A binder for the helical site on this bacterial pyridoxal phosphate homeostasis protein faced a mixed chemical problem. Arginines, lysines and glutamates were interspersed with small polar and nonpolar side chains, so the task was to cover greasy surface without stranding charged groups away from water.

Target sequence: MTSVADNLAVIRQRIREAALRAGRDPASVHLLAVSKTVPMERILDACRAGVNVFGENKVQEAVGKLESPGAADCRWHFIGHLQKNKVKYVVGRFDLIHSVDSIELAEKLNAESEKQGMVTNALIQVNVSGEASKYGVDPDHLGDLLRRSGALSGIAVKGLMTIPPYTPDAEEARKHFVSLRTLRDRMCEKAIPGVTLTELSMGMSHDFEIAIEEGATWVRVGTALFGERAG

Starting nanobody (VHH) sequence: QVQLQESGGGLVQPGGSLRLSCAASGRTSSIAVMSWFRQAPGKEREFVATALLGLPITFYADSVQGRFTVSRDNAKNTVYLQMNSLKPEDTAVYYCAIQLAGRASGKYDYWGQGTQVTVSS

In silico complex, binder last:
């Protein structure tokens, strides 16, 4: 098993090369280390090795980690499905929530953020695959969700996120990343008050180079960094 | 090196229909997005419609939603714009544009020379 430091160096080189192939500044692409099922000791080792931002998928697991010694030395994003009744455990604990996909969730986040006297940064998760069983707002409803979320003073919408279907050939994911980027561009042209769509969270261990070529600003890497997890 | 050629413009009465075509030729294998824009006299160029590569996803400007339909024939590297219920405010030069795969957001790499659409009684 290679060390997290060795894996990080490889991943950063791949990010750099993909960004340069697309004519992009490598500094415009940020690595989010997916830390679900990763023990806090390994997260802290990764943080000391230079991994700055960790992504958690489940509230209960995340709260335990955030309460651990050393958690304040790391920065945290929430990237999993967020149930409305769990919002109170998330607000004030994460720098960015990637998974807002309904006005009801946005309103809950807004209410809790106002109660705590803060603003929650969010990305809107979009279902670009068309699979009805997947999370994410339908592209046809994105504009309405953005307008309504932009009116909420406790939320700052910073961009979009997607999780496309897994394909064995990473190139097959390109069309989904193009879709998200194009959606972002069309919504930017609308100049929606309260919404600043600079971020694209897309691309994971298998396909992040393709995502970078299509404009990703956050790539979410787990297994390539920490190795595979049994269960 | 991609060349774009629009066709199908012309003079039409209000309420009428036109179908525009945009054919791409040259090194077309990396085209990811094909879109229509328009520019009326004295106004800035504005977005009209987009067709994405390989997905049945289209985007429309609010001003044309429900009246215009974009479609793409990938085998011919051609995008079409079916314009129904035309109004005088649709009068413009219509441009086809493409984005190549692996490009920065918002930037169209190649543009056609345009085709004039005039809607008047």
């Amino acid at each position: 098993m290679t060390s997290v430091a060795d894996n990080l160096a490889v991943i950063r080189q791949r990010i750099r090369e993909a960004a340069l192939r697309a004519g992009r500044d490598p500094a415009s692409v940020h690595l989010l280390a997916v830390s679900k099922t990763v023990p806090m000791e390994r997260i802290l080792d990764a943080c000391r090795a230079g991994v700055n931002v960790f992504g958690e998928n489940k509230v209960q697991e995340a709260v335990g980690k955030l309460e651990s010694p050393g958690a304040a030395d790391c920065r945290w994003h929430f990237i999993g499905h967020l149930q409305k009744n769990k919002v109170k455990y998330v607000v004030g604990r994460f720098d960015l929530i990637h998974s807002v996909d309904s006005i009801e969730l946005a309103e809950k986040l807004n209410a809790e953020s106002e109660k705590q006297g803060m603003v929650t940064n969010a990305l809107i998760q979009v279902n670009v695959s068309g699979e009805a069983s997947k999370y994410g707002v339908d592209p046809d409803h994105l504009g309405d969700l953005l307008r309504r979320s932009g009116a909420l003073s406790g939320i700052a919408v910073k961009g979009l996120m997607t999780i496309p279907p897994y394909t064995p050939d990473a190139e097959e994911a390109r069309k989904h990343f193009v879709s998200l980027r194009t959606l972002r561009d069309r919504m930017c042209e609308k100049a929606i008050p309260g919404v600043t769509l600079t971020e694209l969270s897309m691309g994971m261990s298998h396909d992040f180079e393709i995502a970078i070529e299509e404009g990703a600003t956050w790539v979410r890497v787990g297994t390539a960094l920490f190795g595979e997890r049994a269960g | 090196q991609v060349q774009l050629q629009e066709s199908g413009g012309g003079l039409v009465q209000p309420g009428g229909s036109l179908r525009l075509s945009c054919a791409a030729s040259g090194r077309t294998s990396s085209i990811a997005v094909m879109s229509w824009f328009r520019q009326a006299p004295g106004k800035e160029r504005e977005f009209v419609a987009t067709a994405l590569l390989g997905l049945p996803i289209t985007f429309y400007a609010d001003s044309v939603q429900g009246r215009f339909t974009v479609s793409r024939d990938n085998a011919k590297n051609t995008v079409y714009l079916q314009m129904n219920s035309l109004k005088p405010e649709d009068t413009a030069v219509y441009y086809c544009a493409i984005q190549l795969a692996g490009r920065a957001s918002g930037k169209y790499d190649y543009w056609g020379q345009g085709t004039q659409v005039t809607v008047s009684s």

Residues were numbered sequentially along each chain, without an antibody numbering scheme. All structures and outcomes here were computed, and remain plausible but untested predictions.

At the start, the binder's CDR1 residue Ala32 rested on target Val178. In CDR2, Leu52 covered target Ser179 and Thr182, Leu55 met target Lys175 and His176, and Phe59 spanned target Thr182, Leu183 and Arg186. Framework Phe47 also lay against that arginine, while framework Asp62 formed a salt bridge with target Lys190. In CDR3, Gln99 hydrogen-bonded to target Arg181, and the Gly102 backbone to target Glu214. This nanobody was the first running best, and every mutation was made in the binder.

## Design 1: Two larger CDR3 residues

With p.Gly102Gln/p.Tyr108Trp, the modelled interface deteriorated. Gln102 kept the backbone hydrogen bond to target Glu214 and added contact with target Glu213. Trp108, like the tyrosine, only grazed target Arg186. No contact loss explained the result, although replacing glycine can strain a loop by restricting its backbone angles.

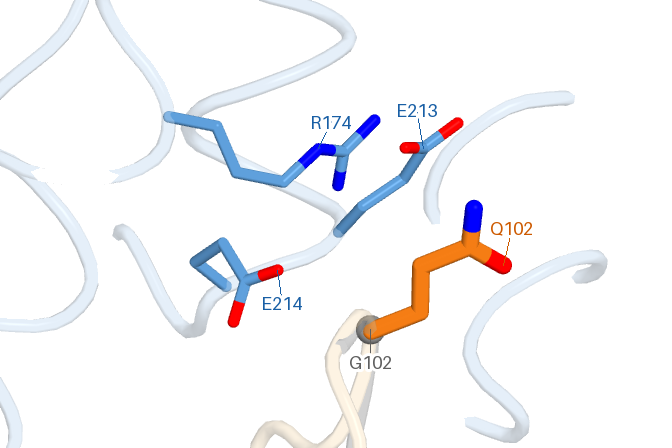
The p.Gly102Gln site with target Arg174, Glu213 and Glu214, showing the old side chain in gray, the new in orange and target residues in blue. Each close-up shows one of several predicted models, with close polar atoms joined by dashes; the text goes by what most predictions agree on, which may be fewer bonds.

## Design 2: An amide and an amine

The pair p.Ile57Gln/p.Tyr108Lys ranked worse than the running best. In CDR2, Ile57 had brushed target Val128 and Ser179, whereas Gln57 hydrogen-bonded to the serine. Lys108 lost the tyrosine's faint contact with target Arg186. The new bond may not have repaid the cost of taking an amide out of water.

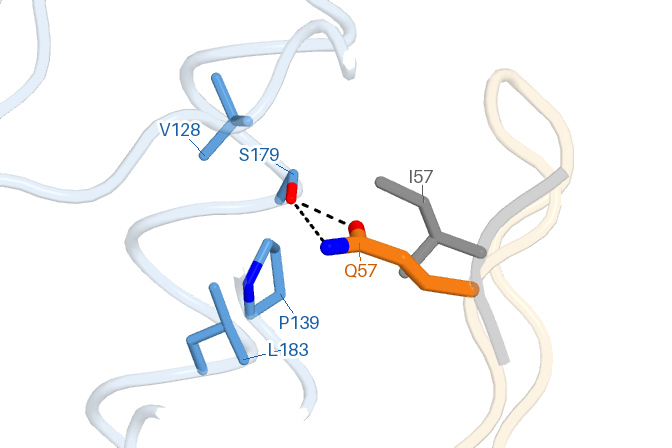
The p.Ile57Gln mutation beside target Val128, Pro139, Ser179 and Leu183.

## Design 3: CDR2 positions 50 and 57

Introducing p.Thr50Glu/p.Ile57Leu was computed to be unfavorable. Thr50 had lightly touched target Thr182 and Arg186, and Glu50 formed a salt bridge with that arginine. Leu57 settled against target Ser179, and binder Leu52 gained contact with target Val178. Despite these gains, partly burying a carboxylate may have cost more than the ion pair returned.

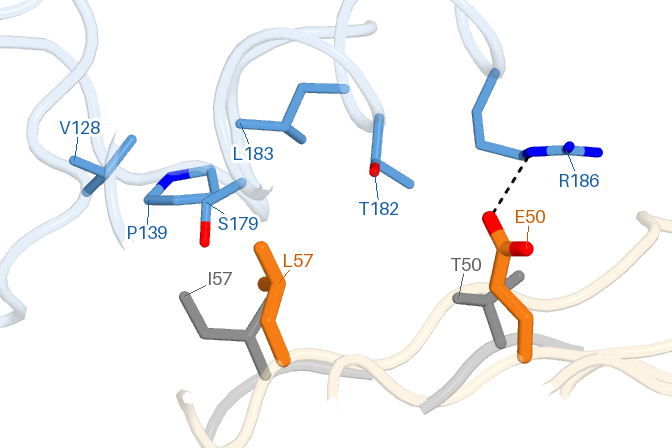
The mutations p.Thr50Glu/p.Ile57Leu among target Val128, Ser179, Thr182 and Arg186.

## Design 4: Two rings in CDR3

After p.Gly102Tyr/p.Arg103Pro, the design ranked far worse. Gly102 had bonded to target Glu214, and Arg103 had skimmed target Arg181, Glu213 and Glu214. The mutant could not be placed reliably on the target. Removing glycine and adding proline both restrict a backbone, which could have distorted the loop.

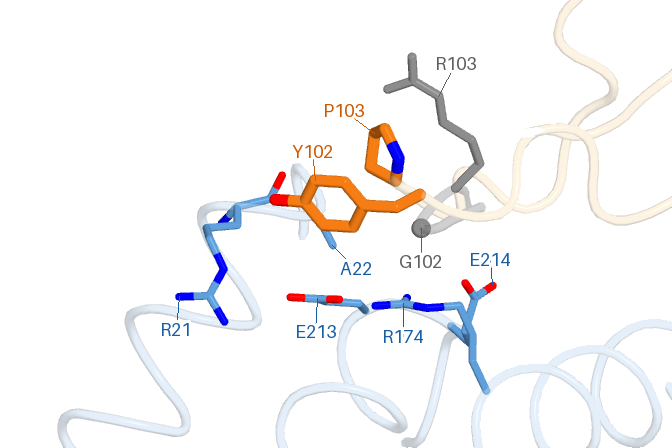
The p.Gly102Tyr/p.Arg103Pro pair with target Arg174, Glu213 and Glu214.

## Design 5: The ends of CDR3

The modelled interface deteriorated with p.Gln99Leu/p.Tyr108Ser. Leucine has no polar side-chain atoms, and the hydrogen bond from position 99 to target Arg181 gave way to a marginal contact. Ser108 had no lasting partner, unlike the tyrosine near target Arg186, and binder Phe59 lost contact with target Thr182. The missing hydrogen bond was a plausible cause, though not an isolated one.

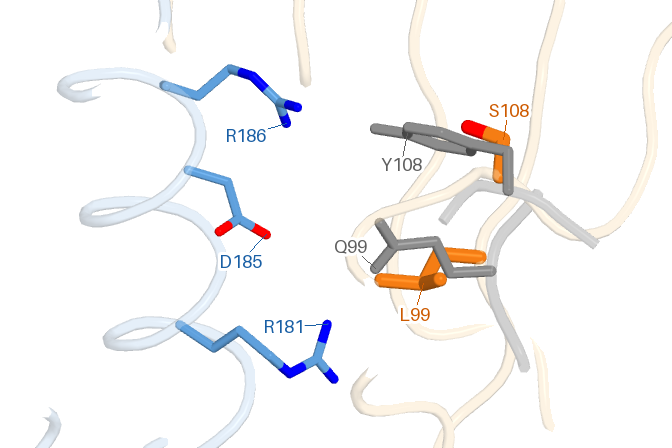
The mutations p.Gln99Leu/p.Tyr108Ser near target Arg181, Asp185 and Arg186.

## Design 6: Neighboring CDR2 leucines

The combination p.Leu52Tyr/p.Leu53Asp was computed to be strongly unfavorable. Leu52 had covered target Ser179 and Thr182, with Leu53 just reaching target Lys175. The mutant's binding geometry was too uncertain to assign contacts. Tyrosine may have been too bulky against the helix, or aspartate may have unsettled the loop.

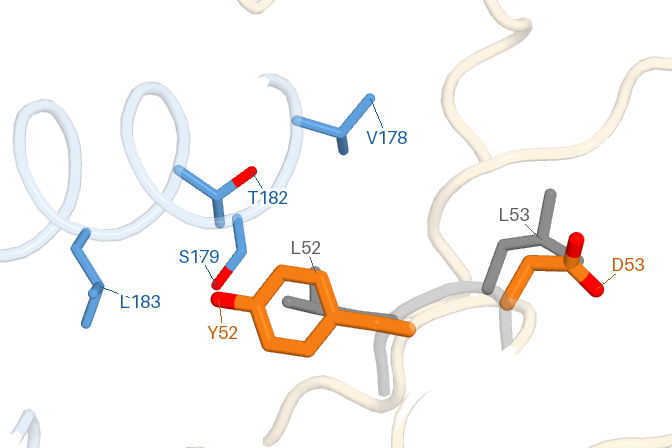
The p.Leu52Tyr/p.Leu53Asp pair facing target Val178, Ser179, Thr182 and Leu183.

## Design 7: CDR1 and CDR3 together

With p.Val33Asn/p.Ser105Val, the modelled interface deteriorated sharply. Val33 had made slight contact with target Val178 and Thr182, and Ser105 with target Arg181. No dependable arrangement of the complex emerged. Such light contacts hardly explained so large an effect, so either residue may have been supporting its loop's shape.

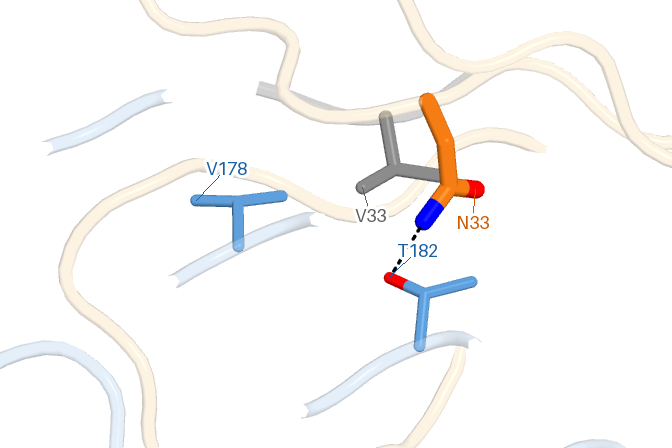
The p.Val33Asn mutation beside target Val178 and Thr182.

## Design 8: The CDR2 turn

The design carrying p.Gly54Ser/p.Leu55Tyr ranked worse. Ser54 met target Lys175 more fully than glycine had. Tyr55 also lay against that lysine but lost the leucine's contact with target His176. That loss, or reduced freedom in the turn, could have been responsible.

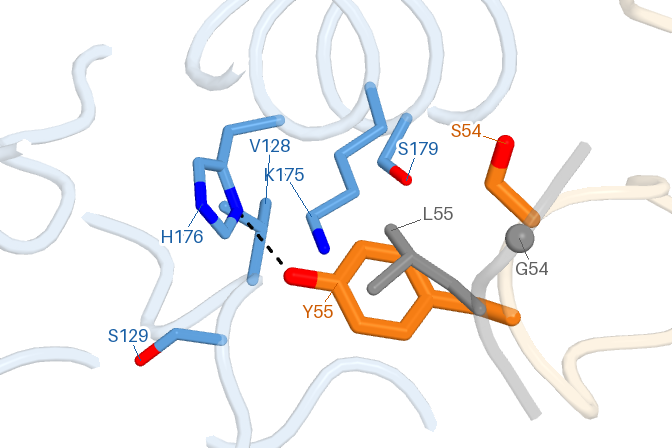
The mutations p.Gly54Ser/p.Leu55Tyr near target Lys175, His176 and Ser179.

## Design 9: Positions 53 and 103

On introducing p.Leu53Ile/p.Arg103Asn, the modelled interface improved greatly. Ile53 gave up the leucine's slight contact with target Lys175. Where Arg103 had only skimmed target Arg181, Glu213 and Glu214, Asn103 hydrogen-bonded through its backbone to Arg181, and binder Ala104 came to rest on Glu214.

Removing a long, positive side chain near a target arginine may have let CDR3 settle closer, although the two mutations were never separated. Both were carried forward in the new running best.

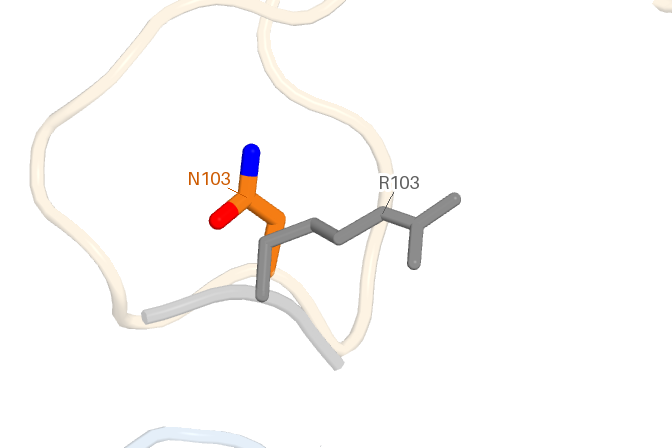
The p.Arg103Asn mutation, with no target residue near enough to be drawn.

## Design 10: Polar residues at 57 and 104

Adding p.Ile57His/p.Ala104Gln was computed to be unfavorable. Ile57 had grazed target Ser179, whereas His57 bonded to the backbone of target Val128 and leaned on Pro139. Gln104 exchanged alanine's contact with target Glu214 for hydrogen bonds to the target backbone at Ala22 and Glu213, plus contact with Arg24 and Gly215. Binder Tyr108 also bonded to target Arg186. This richer network did not explain the decline, which may have reflected desolvation or strain.

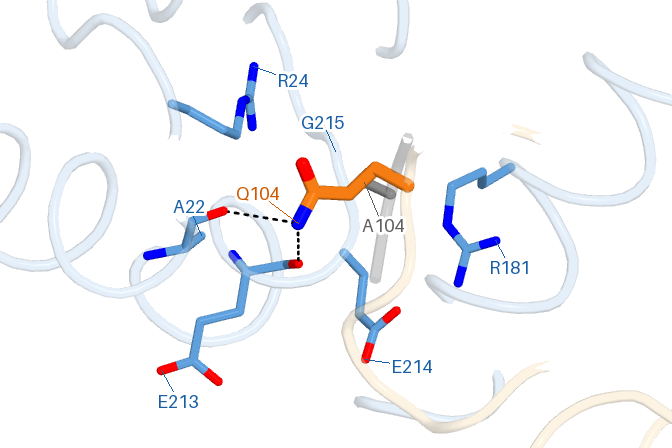
The p.Ala104Gln mutation among target Ala22, Arg24, Glu213, Glu214 and Gly215.

## Design 11: CDR2 positions 55 and 59

With p.Leu55Glu/p.Phe59Leu, the design ranked better. Leu55 had rested against target Lys175 and His176, while Glu55 hydrogen-bonded to target His176 and Ser179. Leu59 retained the phenylalanine's contacts with target Leu183 and Arg186 but released Thr182.

A carboxylate plausibly suited this polar patch because both histidine and serine can donate hydrogen bonds. Neither mutation was tested alone, and both joined the running best.

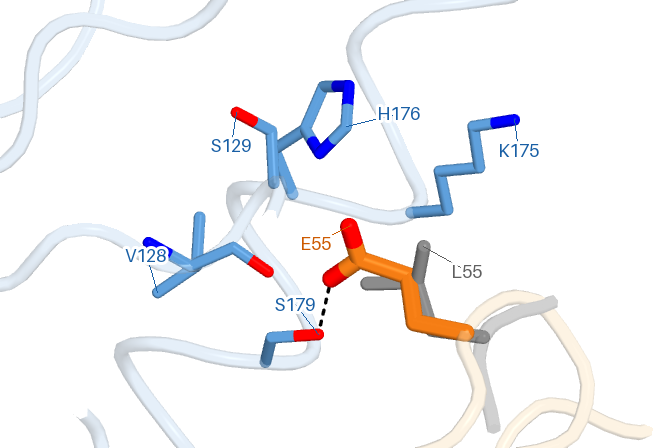
The p.Leu55Glu mutation near target Lys175, His176 and Ser179.

## Design 12: Positions 52 and 104

The modelled interface deteriorated markedly after p.Leu52Gln/p.Ala104Leu. Gln52 kept the leucine's contacts with target Ser179 and Thr182 and added a hydrogen bond to the serine. Leu104 extended beyond target Glu214 to Arg24, Arg181 and Gly215, while binder Ile57 gained contact with target Val128. The penalty was not evident from these contacts, but could have come from burying an amide or crowding CDR3.

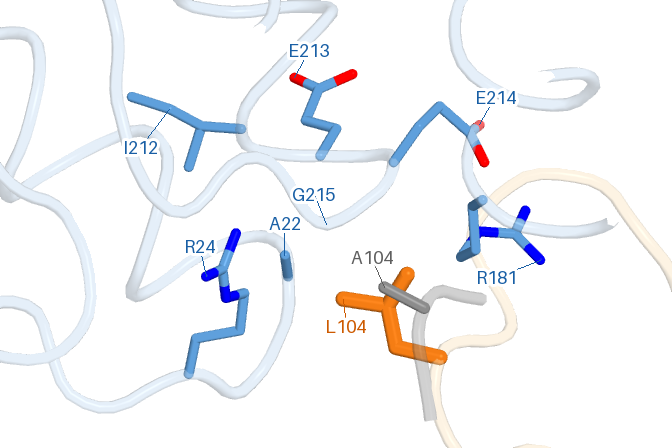
The p.Ala104Leu mutation with target Arg24, Arg181, Glu214 and Gly215.

## Design 13: Relocating a glycine

The pair p.Gly102Tyr/p.Ala104Gly ranked far worse. Tyr102 preserved the backbone bond to target Glu214 and reached target Arg174. Gly104 traded alanine's contact with Glu214 for a backbone-to-backbone hydrogen bond with target Glu213. The loop may have needed glycine's flexibility at 102, a methyl group at 104, or both.

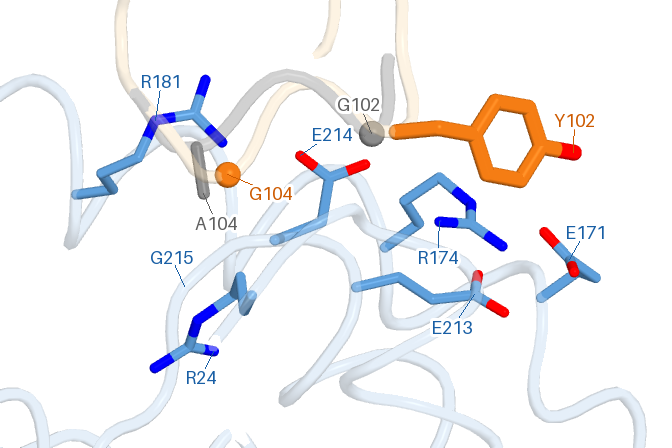
The mutations p.Gly102Tyr/p.Ala104Gly near target Arg174, Glu213 and Glu214.

## Design 14: Positions 52 and 104 revisited

Combining p.Leu52Gln/p.Ala104Tyr was computed to be highly unfavorable. Leu52 had covered target Ser179 and Thr182, and Ala104 had met target Glu214, but the mutant had no trustworthy placement. Design 12 had retained a defined interface with the same Gln52, suggesting that tyrosine was harder to accommodate at 104 than leucine.

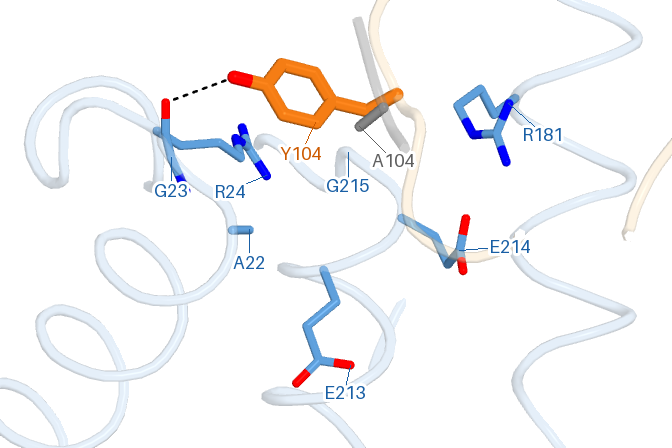
The p.Ala104Tyr mutation beside target Ala22, Arg24, Arg181 and Glu214.

## Design 15: Opposite charges in CDR3

With p.Gly102Glu/p.Asn103Lys, the modelled interface deteriorated severely. The backbone bonds from these positions to target Glu214 and Arg181 survived, and binder Ala104 gained contact with target Arg24. Glu102 formed a salt bridge with target Arg174 but also approached the like charges of target Glu171 and Glu213. Lys103 restored a positive charge near Arg181, so repulsion may have acted at either position.

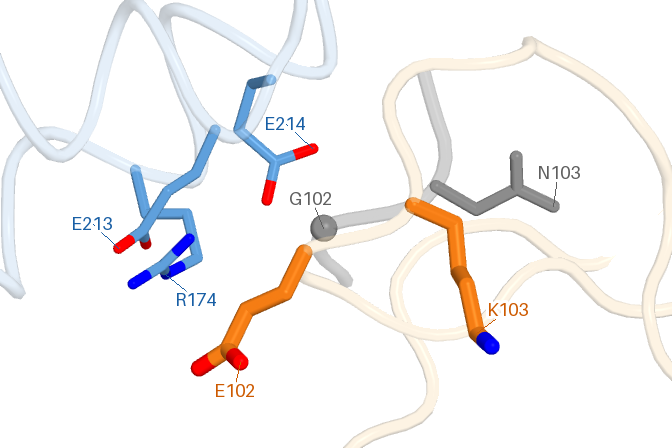
The p.Gly102Glu/p.Asn103Lys pair with target Arg174, Glu213 and Glu214.

## What the predictions favored

The best overall was design 11, carrying p.Leu53Ile/p.Leu55Glu/p.Phe59Leu/p.Arg103Asn. It ranked far better than the start, with a confidently predicted interface.

Final sequence: QVQLQESGGGLVQPGGSLRLSCAASGRTSSIAVMSWFRQAPGKEREFVATALIGEPITLYADSVQGRFTVSRDNAKNTVYLQMNSLKPEDTAVYYCAIQLAGNASGKYDYWGQGTQVTVSS

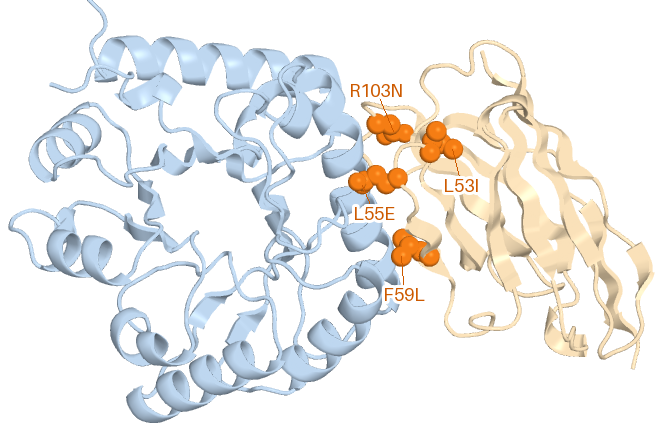
The whole final complex, with the target in pale blue, the binder in pale orange and side chains that differ from the start as orange spheres.

Because mutations came in pairs, preferences at single positions remained inferences. Along the target helix, the predictions favored nonpolar cover: binder Ala32 on Val178, Leu52 on Ser179 and Thr182, Leu59 on Leu183 and Arg186, and Phe47 on Arg186. Binder Ile57 added contact with target Pro139.

Polar groups were favored where they had complementary partners: binder Glu55 with target His176 and Ser179, Gln99 with target Arg181, and Asp62 in salt bridges with target Arg147 and Lys190. In CDR3, the preferred pattern was small and neutral, with the backbones of Gly102 and Asn103 bonding to target Glu214 and Arg181, respectively, and Ala104 resting on Glu214.

The predictions argued against larger side chains at binder positions 102 and 104, positive charge at 103, and polar replacements at 33, 52 and 57. Extra hydrogen bonds and salt bridges often accompanied poorer designs, so this target appeared to favor compact loops whose polar groups found partners without crowding or repulsion.